# A nanobody interface with ammonia monooxygenase

A leucine on a strand of the target, ammonia monooxygenase from Gammaproteobacteria, meets the starting nanobody through both its side chain and its backbone. All structures and binding outcomes described here come from computation rather than experiment.

Target sequence: MAKVEKLRGNSIKHETFIVECPGCKTLHQIWTTGPVKWSFNGDYERPTFSPSLFVNPDGSNPTVPKCHSFIRNGIWEFLSDCTHELAGQKVPMIEVE

Starting binder: QVQLVESGGGLVRPGGSLRLSCAASGSVSDFVIVGWYRQAPGKQRELVARIILYDRIKYADSVKGRFTISRDNAKNAVYLQMNSLKPEDTAVYYCNAQDSDRNPGTYWGQGTQVTVSS

Co-folded model of the target and the binder:
Amino acid sequence: MAKVEKLRGNSIKHETFIVECPGCKTLHQIWTTGPVKWSFNGDYERPTFSPSLFVNPDGSNPTVPKCHSFIRNGIWEFLSDCTHELAGQKVPMIEVE
Amino acid sequence: QVQLVESGGGLVRPGGSLRLSCAASGSVSDFVIVGWYRQAPGKQRELVARIILYDRIKYADSVKGRFTISRDNAKNAVYLQMNSLKPEDTAVYYCNAQDSDRNPGTYWGQGTQVTVSS
């Protein structure tokens, strides 16, 4: 299994990739087309997405951690404003299963 | 706003069965990722089962062959059939769903208690 997977299906409105977040312990979706989009280096084993990812940035969803990160060369770079246990840490990406 | 509500938890003896249900309220497009997680006292929340879109299912190794996840897209509902239950399955079970339209498009339910004991 690769570090990132491209979703395919009729319900997908934008080109979408999924990654396994070890901090949130859930999948995150990253869009590479559409009005809000990220660039992807095309490397499924050492992904880079730009710019940063920011899940639940204003804390408005109380069931979801705030998760602010970069994904560079297959490494999660979690910023210190994350509200999960990996805040401020760099950890290798894990495979999407 | 979307809310997920779990039901079907309870007390059951080892070897028994339960069926958990998760109903979504509110107006959303189809969920692209749905799943069940569980958390036992003193442990971290762990994935039990998930469906990506309609055809990619992952089960935790500890539940393979005993649990079956399914979904009903017309009702935006998710189910977990739990057979051959063991005391180590005791936990609060949480429904999780993600739509494709929003960030954060992730929703969790409040949880339903499953207790497996003599």
């Amino acid at each position: 299994m690769a570090k990132v997977e491209k979703l395919r299906g009729n319900s997908i409105k934008h080109e979408t990739f999924i990654v396994e977040c070890p901090g949130c312990k859930t999948l995150h979706q990253i869009w590479t087309t559409g009005p809000v989009k990220w660039s992807f280096n095309g490397d499924y084993e050492r992904p880079t997405f730009s710019p940063s990812l920011f899940v639940n940035p204003d804390g408005s969803n109380p069931t979801v951690p705030k998760c602010h990160s970069f994904i560079r060369n297959g490494i999660w770079e979690f910023l210190s404003d994350c509200t999960h246990e990996l805040a401020g840490q760099k950890v290798p990406m894990i495979e999407v299963e | 706003q979307v809310q997920l509500v779990e039901s079907g938890g309870g007390l059951v003896r080892p070897g028994g069965s339960l069926r958990l249900s998760c109903a979504a309220s509110g107006s959303v497009s189809d969920f692209v990722i749905v799943g069940w997680y569980r958390q036992a006292p003193g442990k971290q929340r762990e994935l039990v089962a998930r469906i990506i879109l309609y055809d990619r299912i992952k089960y935790a190794d500890s539940v393979k062959g005993r649990f079956t996840i399914s979904r009903d897209n017309a009702k935006n509902a998710v189910y977990l059939q739990m057979n051959s239950l063991k005391p180590e399955d005791t936990a609060v079970y949480y429904c999780n769903a993600q739509d494709s339209d929003r960030n954060p498009g992730t929703y969790w339910g409040q949880g339903t208690q499953v207790t497996v004991s003599s």

Numbering is sequential along each chain and follows no antibody convention. That leucine, target Leu27, lies against binder Ile33, Arg50 and Ile52, and its backbone hydrogen-bonds to binder Gln98. In the binder's CDR2 loop, Arg50, Arg56 and Lys58 form salt bridges with target Glu20, Glu5 and Glu97, respectively. Each trial edits the incumbent, the best design so far, and is compared with it.

## CDR2 and the surroundings of target Leu27

If the binder takes on R56K and Q98N (trial 1), its predicted engagement with the target is preserved. Lysine keeps the salt bridge to target Glu5 but loses arginine's hydrogen bonds to the target backbone at Val96 and Glu97. The shorter binder Asn98 only grazes target Leu27 and Gln29, to which glutamine hydrogen-bonds. These bonds seem dispensable here, and neither edit is kept.

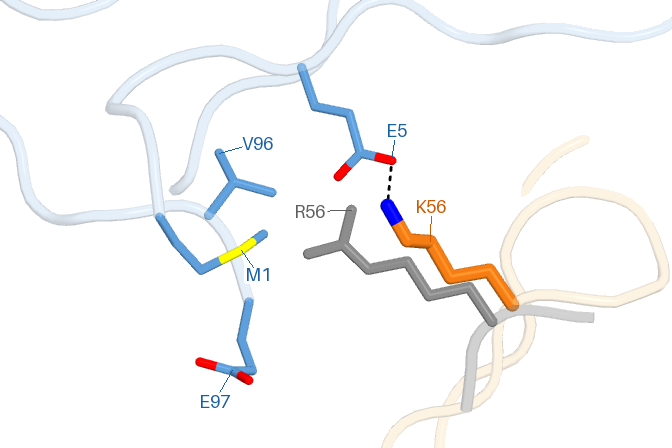
R56K near target Glu5, Val96 and Glu97, with the old side chain gray, the new one orange and target residues blue. Dashes in these pictures mark polar contacts in a single prediction; the text follows the consensus of the predictions, so the two can differ.

With R56G and N103D (trial 2), the binder is predicted to bind less tightly. Glycine gives up the salt bridge and backbone bonds of binder Arg56, while Asp103 only skims the target from Phe54 to Pro57. The missing positive charge is a plausible cause.

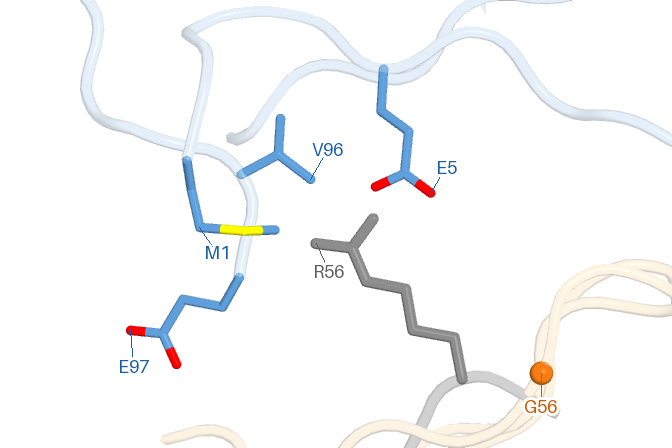
R56G beside target Glu5, Val96 and Glu97.

In modelled binding, I52V and R56I (trial 3) make the binder inferior to the incumbent. Binder residue 52 moves its packing from target Leu27 to Leu7. Binder Ile56 finds no lasting partner, and Lys58 loses its salt bridge to target Glu97. Together, the variants at position 56 suggest that charge matters more than bulk.

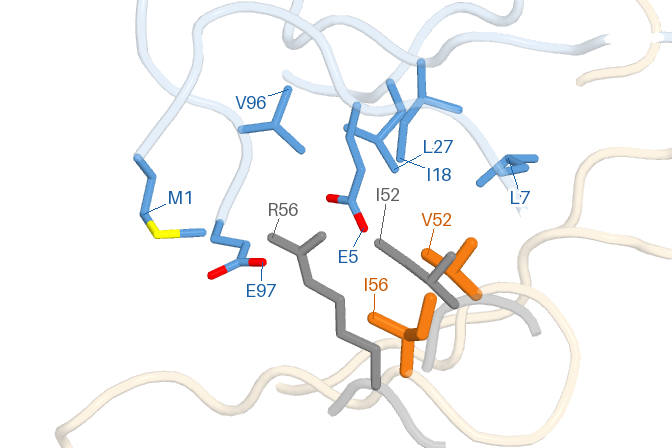
R56I and I52V among target Glu5, Leu7, Leu27 and Glu97.

The computed result of R50I and R102L (trial 4) is much poorer binding. The variant cannot be placed reliably, so its contacts are unknown. In the incumbent, Arg50 pairs with target Glu20 and rests on Leu27, whereas Arg102 hardly reaches target Trp31, making R50I the likelier cause.

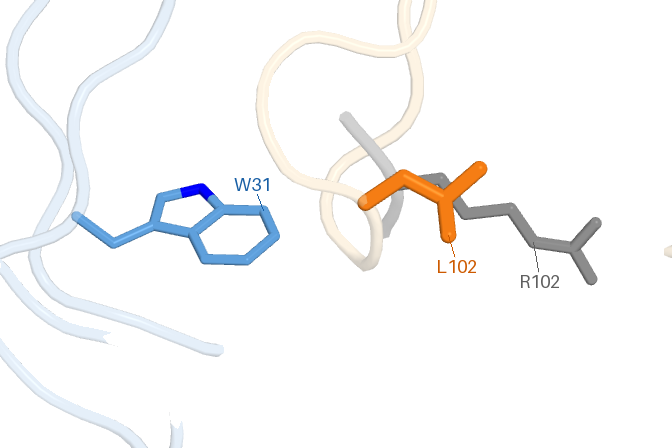
R102L beside target Trp31.

For the I52L and Q98R variant (trial 5), predicted affinity declines sharply. Again, no dependable binding geometry emerges. A long, charged arginine may not fit where glutamine bonds to target Leu27 and Gln29, although leucine could also disturb the packing at binder position 52.

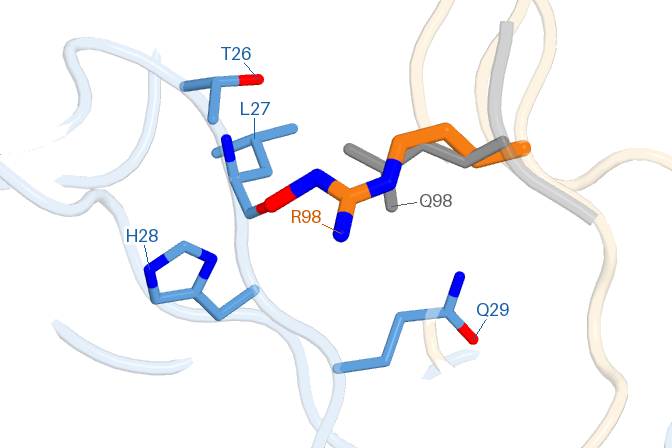
Q98R along the target strand from Thr26 to Gln29.

## CDR3 between target Trp31 and Val64

If the binder takes on R102K and T106I (trial 6), its engagement is expected to be enhanced, and both edits are carried forward. Lysine, like arginine, only brushes target Trp31. Isoleucine retains threonine's backbone hydrogen bond to target Asn61 and its packing against Val64, a nonpolar neighbor it may suit better. Elsewhere, binder Asp101 trades its salt bridge to target Lys13 for a hydrogen bond to Trp31, and binder Asn103 bonds to the backbone of target Phe54, so the benefit may be indirect.

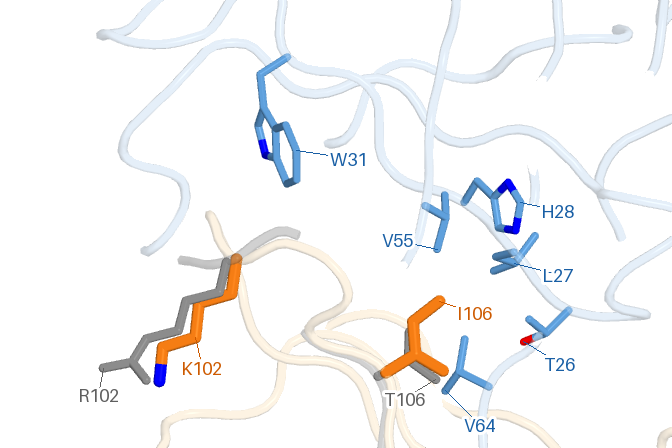
T106I and R102K with target Thr26, Trp31, Val55 and Val64.

With D101I and P104I (trial 7), the modelled binder holds the target less tightly. Binder residue 101 loses its hydrogen bond to target Trp31 and its contact with His14. Binder residue 104 leaves target Asn56 and Asn61 for Gln29 and Trp31. The new packing apparently cannot make up for lost polar bonds or proline's rigidity.

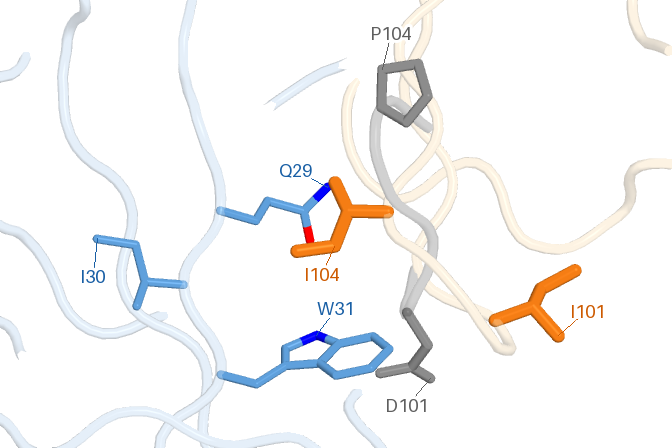
P104I and D101I near target Gln29 and Trp31, with the old binder laid onto the new pose.

In predicted binding, K58L and I106T (trial 8) leave the binder on par with the incumbent, which stays. Leucine still lies against target Glu97 but lacks lysine's hydrogen bond to its backbone. Threonine makes the same contacts with target Asn61 and Val64 as isoleucine, which cautions against crediting trial 6 to T106I alone.

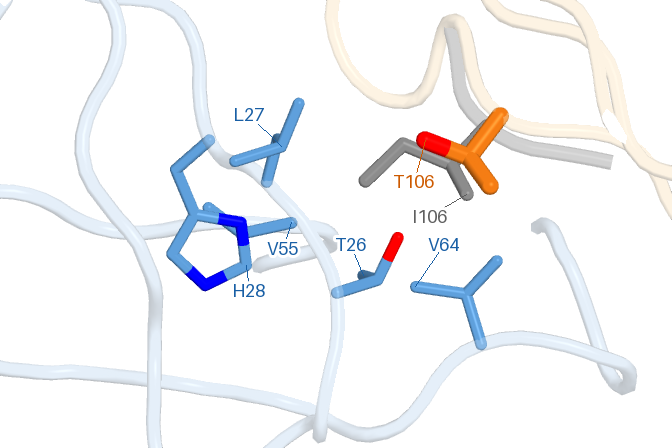
I106T near target Thr26, His28, Val55 and Val64.

## The binder loops around target Gln29

The computed result of V32I and G105D (trial 9) is improved binding, and this variant becomes the incumbent. In CDR1, the larger Ile32 settles against target Gln29, which valine scarcely reaches. Binder Asp105 hydrogen-bonds to the backbone of target Asn56, where glycine has no stable contact. Either edit may help, as may an accompanying shift of the binder, in which its Tyr37 meets target Thr26.

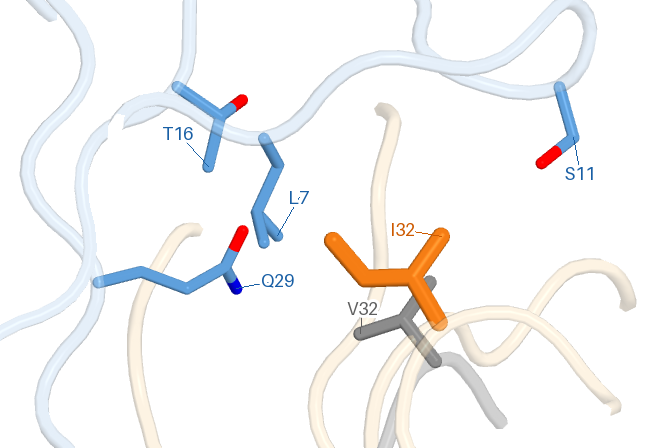
V32I among target Leu7, Ser11, Thr16 and Gln29.

For the R50S and P104Y variant (trial 10), predicted affinity falls steeply. Serine loses both the salt bridge to target Glu20 and the packing against Leu27. Tyrosine contacts target Trp38 and Val55, whereas proline nestles against Trp31, Val36 and Trp38. As in trial 4, suspicion falls on the removal of binder Arg50.

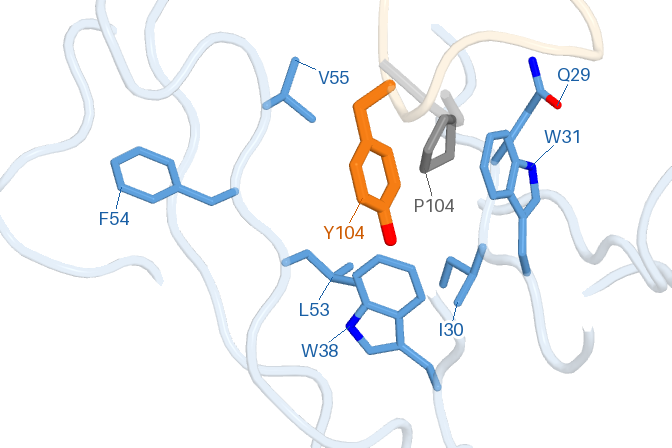
P104Y among target Trp31, Trp38 and Val55.

If the binder takes on P104G and I106M (trial 11), its engagement is predicted to be impaired. Binder residue 106 exchanges target Val55 for Thr26, Val64 and a backbone hydrogen bond to Asn61. Glycine, however, forfeits proline's packing and probably loosens the loop, which may outweigh those gains.

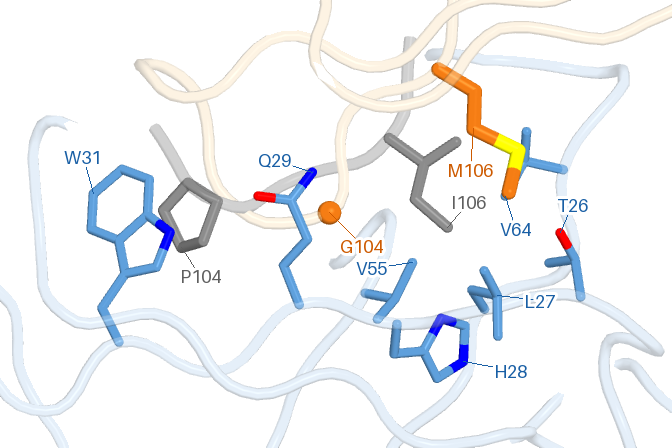
I106M and P104G with target Thr26, Trp31, Val55 and Val64.

With N103Y and P104H (trial 12), the binder is expected to bind less tightly. Tyrosine lies against target Trp31 and Trp38, where asparagine makes little contact. Histidine leaves proline's site for target Leu53 and Val55 and bonds to the Gln29 backbone. These added contacts do not explain the decline, but the loss of proline might.

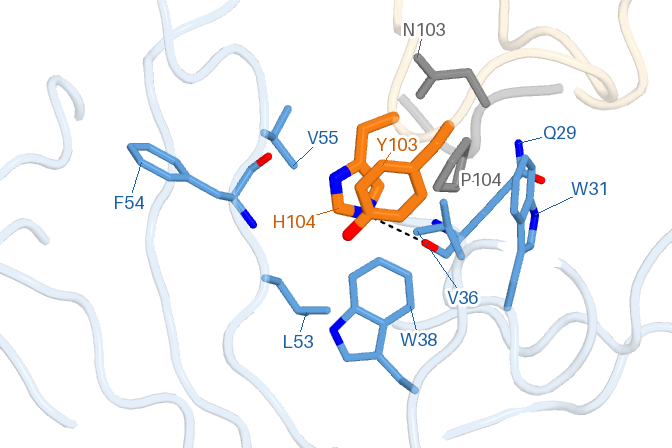
P104H and N103Y among target Gln29, Trp31, Trp38 and Val55.

In computed binding, I32V and D101E (trial 13) put the binder below the incumbent. Valine largely withdraws from target Gln29, consistent with a role for isoleucine in trial 9. Glutamate keeps aspartate's charge and its contact with target Lys13, but the backbone hydrogen bond to target His14 disappears. Either loss could be responsible.

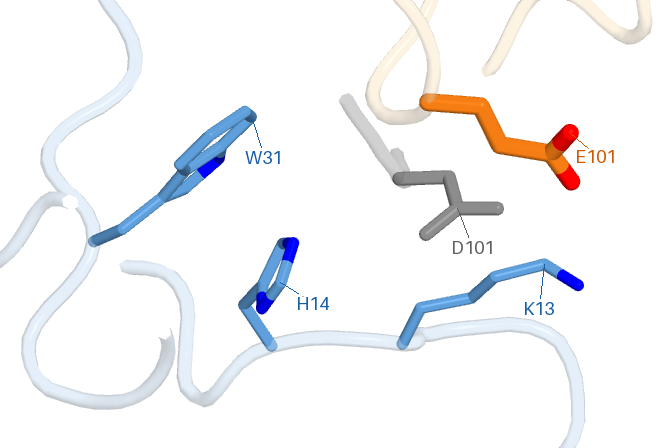
D101E beside target Lys13, His14 and Trp31.

## The target's Lys13 loop and the Leu27 strand

The net prediction for S100D and D105E (trial 14) is essentially unchanged binding, so the incumbent stays. Where serine makes only glancing contact, binder Asp100 rests against target Lys13 and hydrogen-bonds to its backbone and to His14. Binder Glu105 loses aspartate's bond to target Asn56. Gain and loss may cancel.

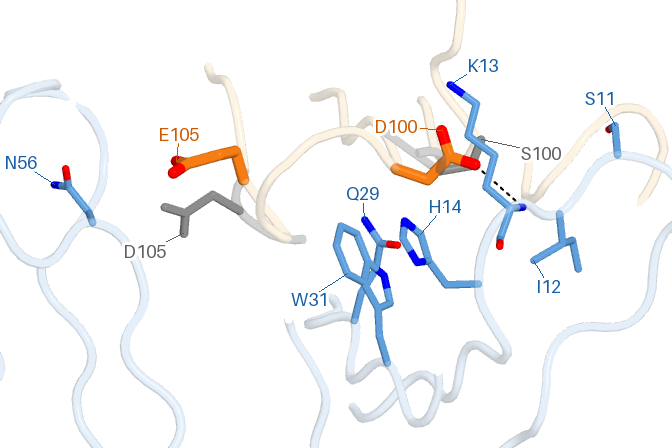
S100D and D105E with target Lys13, His14 and Asn56.

For the I32L and L53Y variant (trial 15), modelled affinity declines greatly. Leucine keeps target Gln29 and adds Leu7, while tyrosine keeps target Ile12, adds Gly9 and hydrogen-bonds to Ser11. Elsewhere, binder Gln44 loses its hydrogen bond to target Glu85, and binder Lys58 its salt bridge to target Glu97. Accommodating the bulky ring may strain the wider interface.

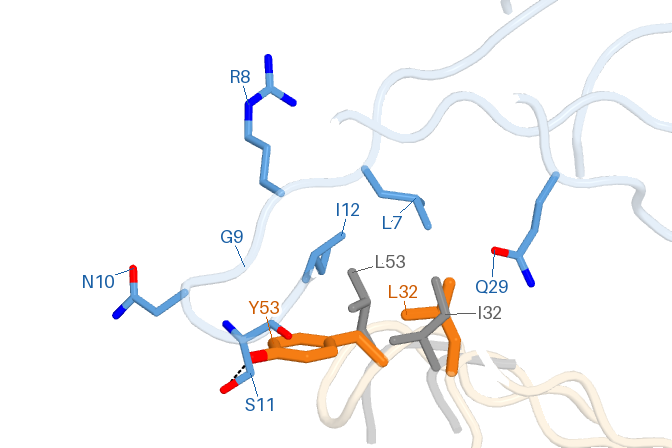
L53Y and I32L near target Leu7, Gly9, Ser11, Ile12 and Gln29.

If the binder takes on R50A and D101G (trial 16), its predicted engagement is severely impaired. No trustworthy placement is found. The edits replace the binder's partner for target Glu20 and a residue contacting target Lys13 and His14. Every variant lacking binder Arg50 fares far worse, although each also carries another edit.

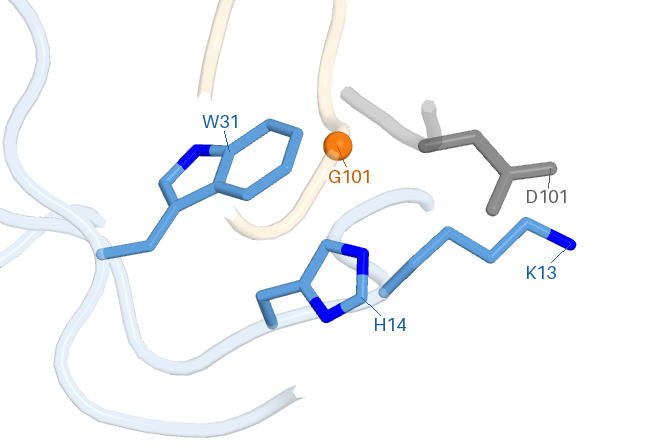
D101G near target Lys13, His14 and Trp31, with the variant laid onto the earlier design's pose.

With Q98N and N103G (trial 17), the binder is predicted to bind far more tightly, and both edits are kept. Binder Asn98 retains the hydrogen bond to the backbone of target Leu27 but releases Gln29. Binder Gly103, replacing an asparagine that only grazes target Trp31, bonds to Gln29 through its own backbone. Binder Asn96, Pro104 and Ile106 gain contacts with target Thr26, His28 and Cys24, respectively. Glycine may let CDR3 settle along the strand. Q98N brings no evident gain in trial 1, but that different background leaves its share here unresolved.

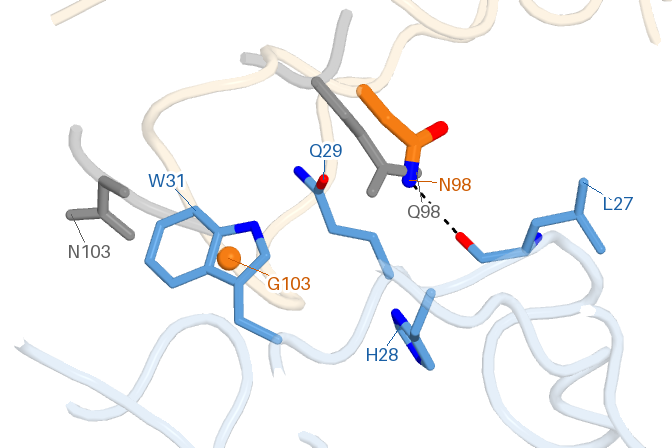
Q98N and N103G beside target Leu27, His28, Gln29 and Trp31.

## The whole interface

The trial 17 variant is the best design overall, with far better predicted binding than the start and a confidently modelled interface. It carries V32I, Q98N, R102K, N103G, G105D and T106I.

Final binder: QVQLVESGGGLVRPGGSLRLSCAASGSVSDFIIVGWYRQAPGKQRELVARIILYDRIKYADSVKGRFTISRDNAKNAVYLQMNSLKPEDTAVYYCNANDSDKGPDIYWGQGTQVTVSS

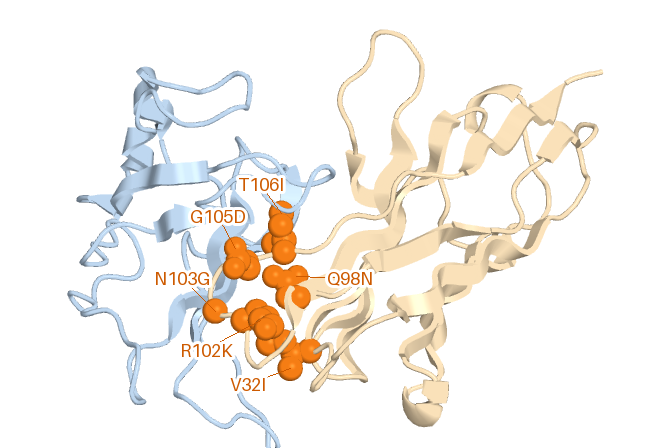
The final complex, with the target pale blue, the binder pale orange and side chains that differ from the start as orange spheres.

The predictions favor a positively charged CDR2 facing the target's glutamates: above all Arg50 against target Glu20 and Leu27, then arginine or lysine at binder position 56 for target Glu5. The charge at binder position 58 seems less important. In CDR1, they favor isoleucine at positions 32 and 33, near target Gln29 and Leu27.

They also favor a CDR3 that hydrogen-bonds along target Thr26 to Gln29, using the short amides of binder Asn96 and Asn98 and the backbones of Asp99, Gly103 and Pro104. Binder Asp101 and Asp105 supply polar partners for target Lys13 and Asn56. Nonpolar packing comes from binder Pro104 against target Trp38, and from binder Ile106 and Trp108 against target Thr26 and Val64.

Because the edits come in pairs, individual preferences remain inferences. The predictions disfavor variants that replace binder Arg50, Asp101 or Pro104, neutralize position 56, or put arginine at 98 or tyrosine at 53, even where new local contacts appear.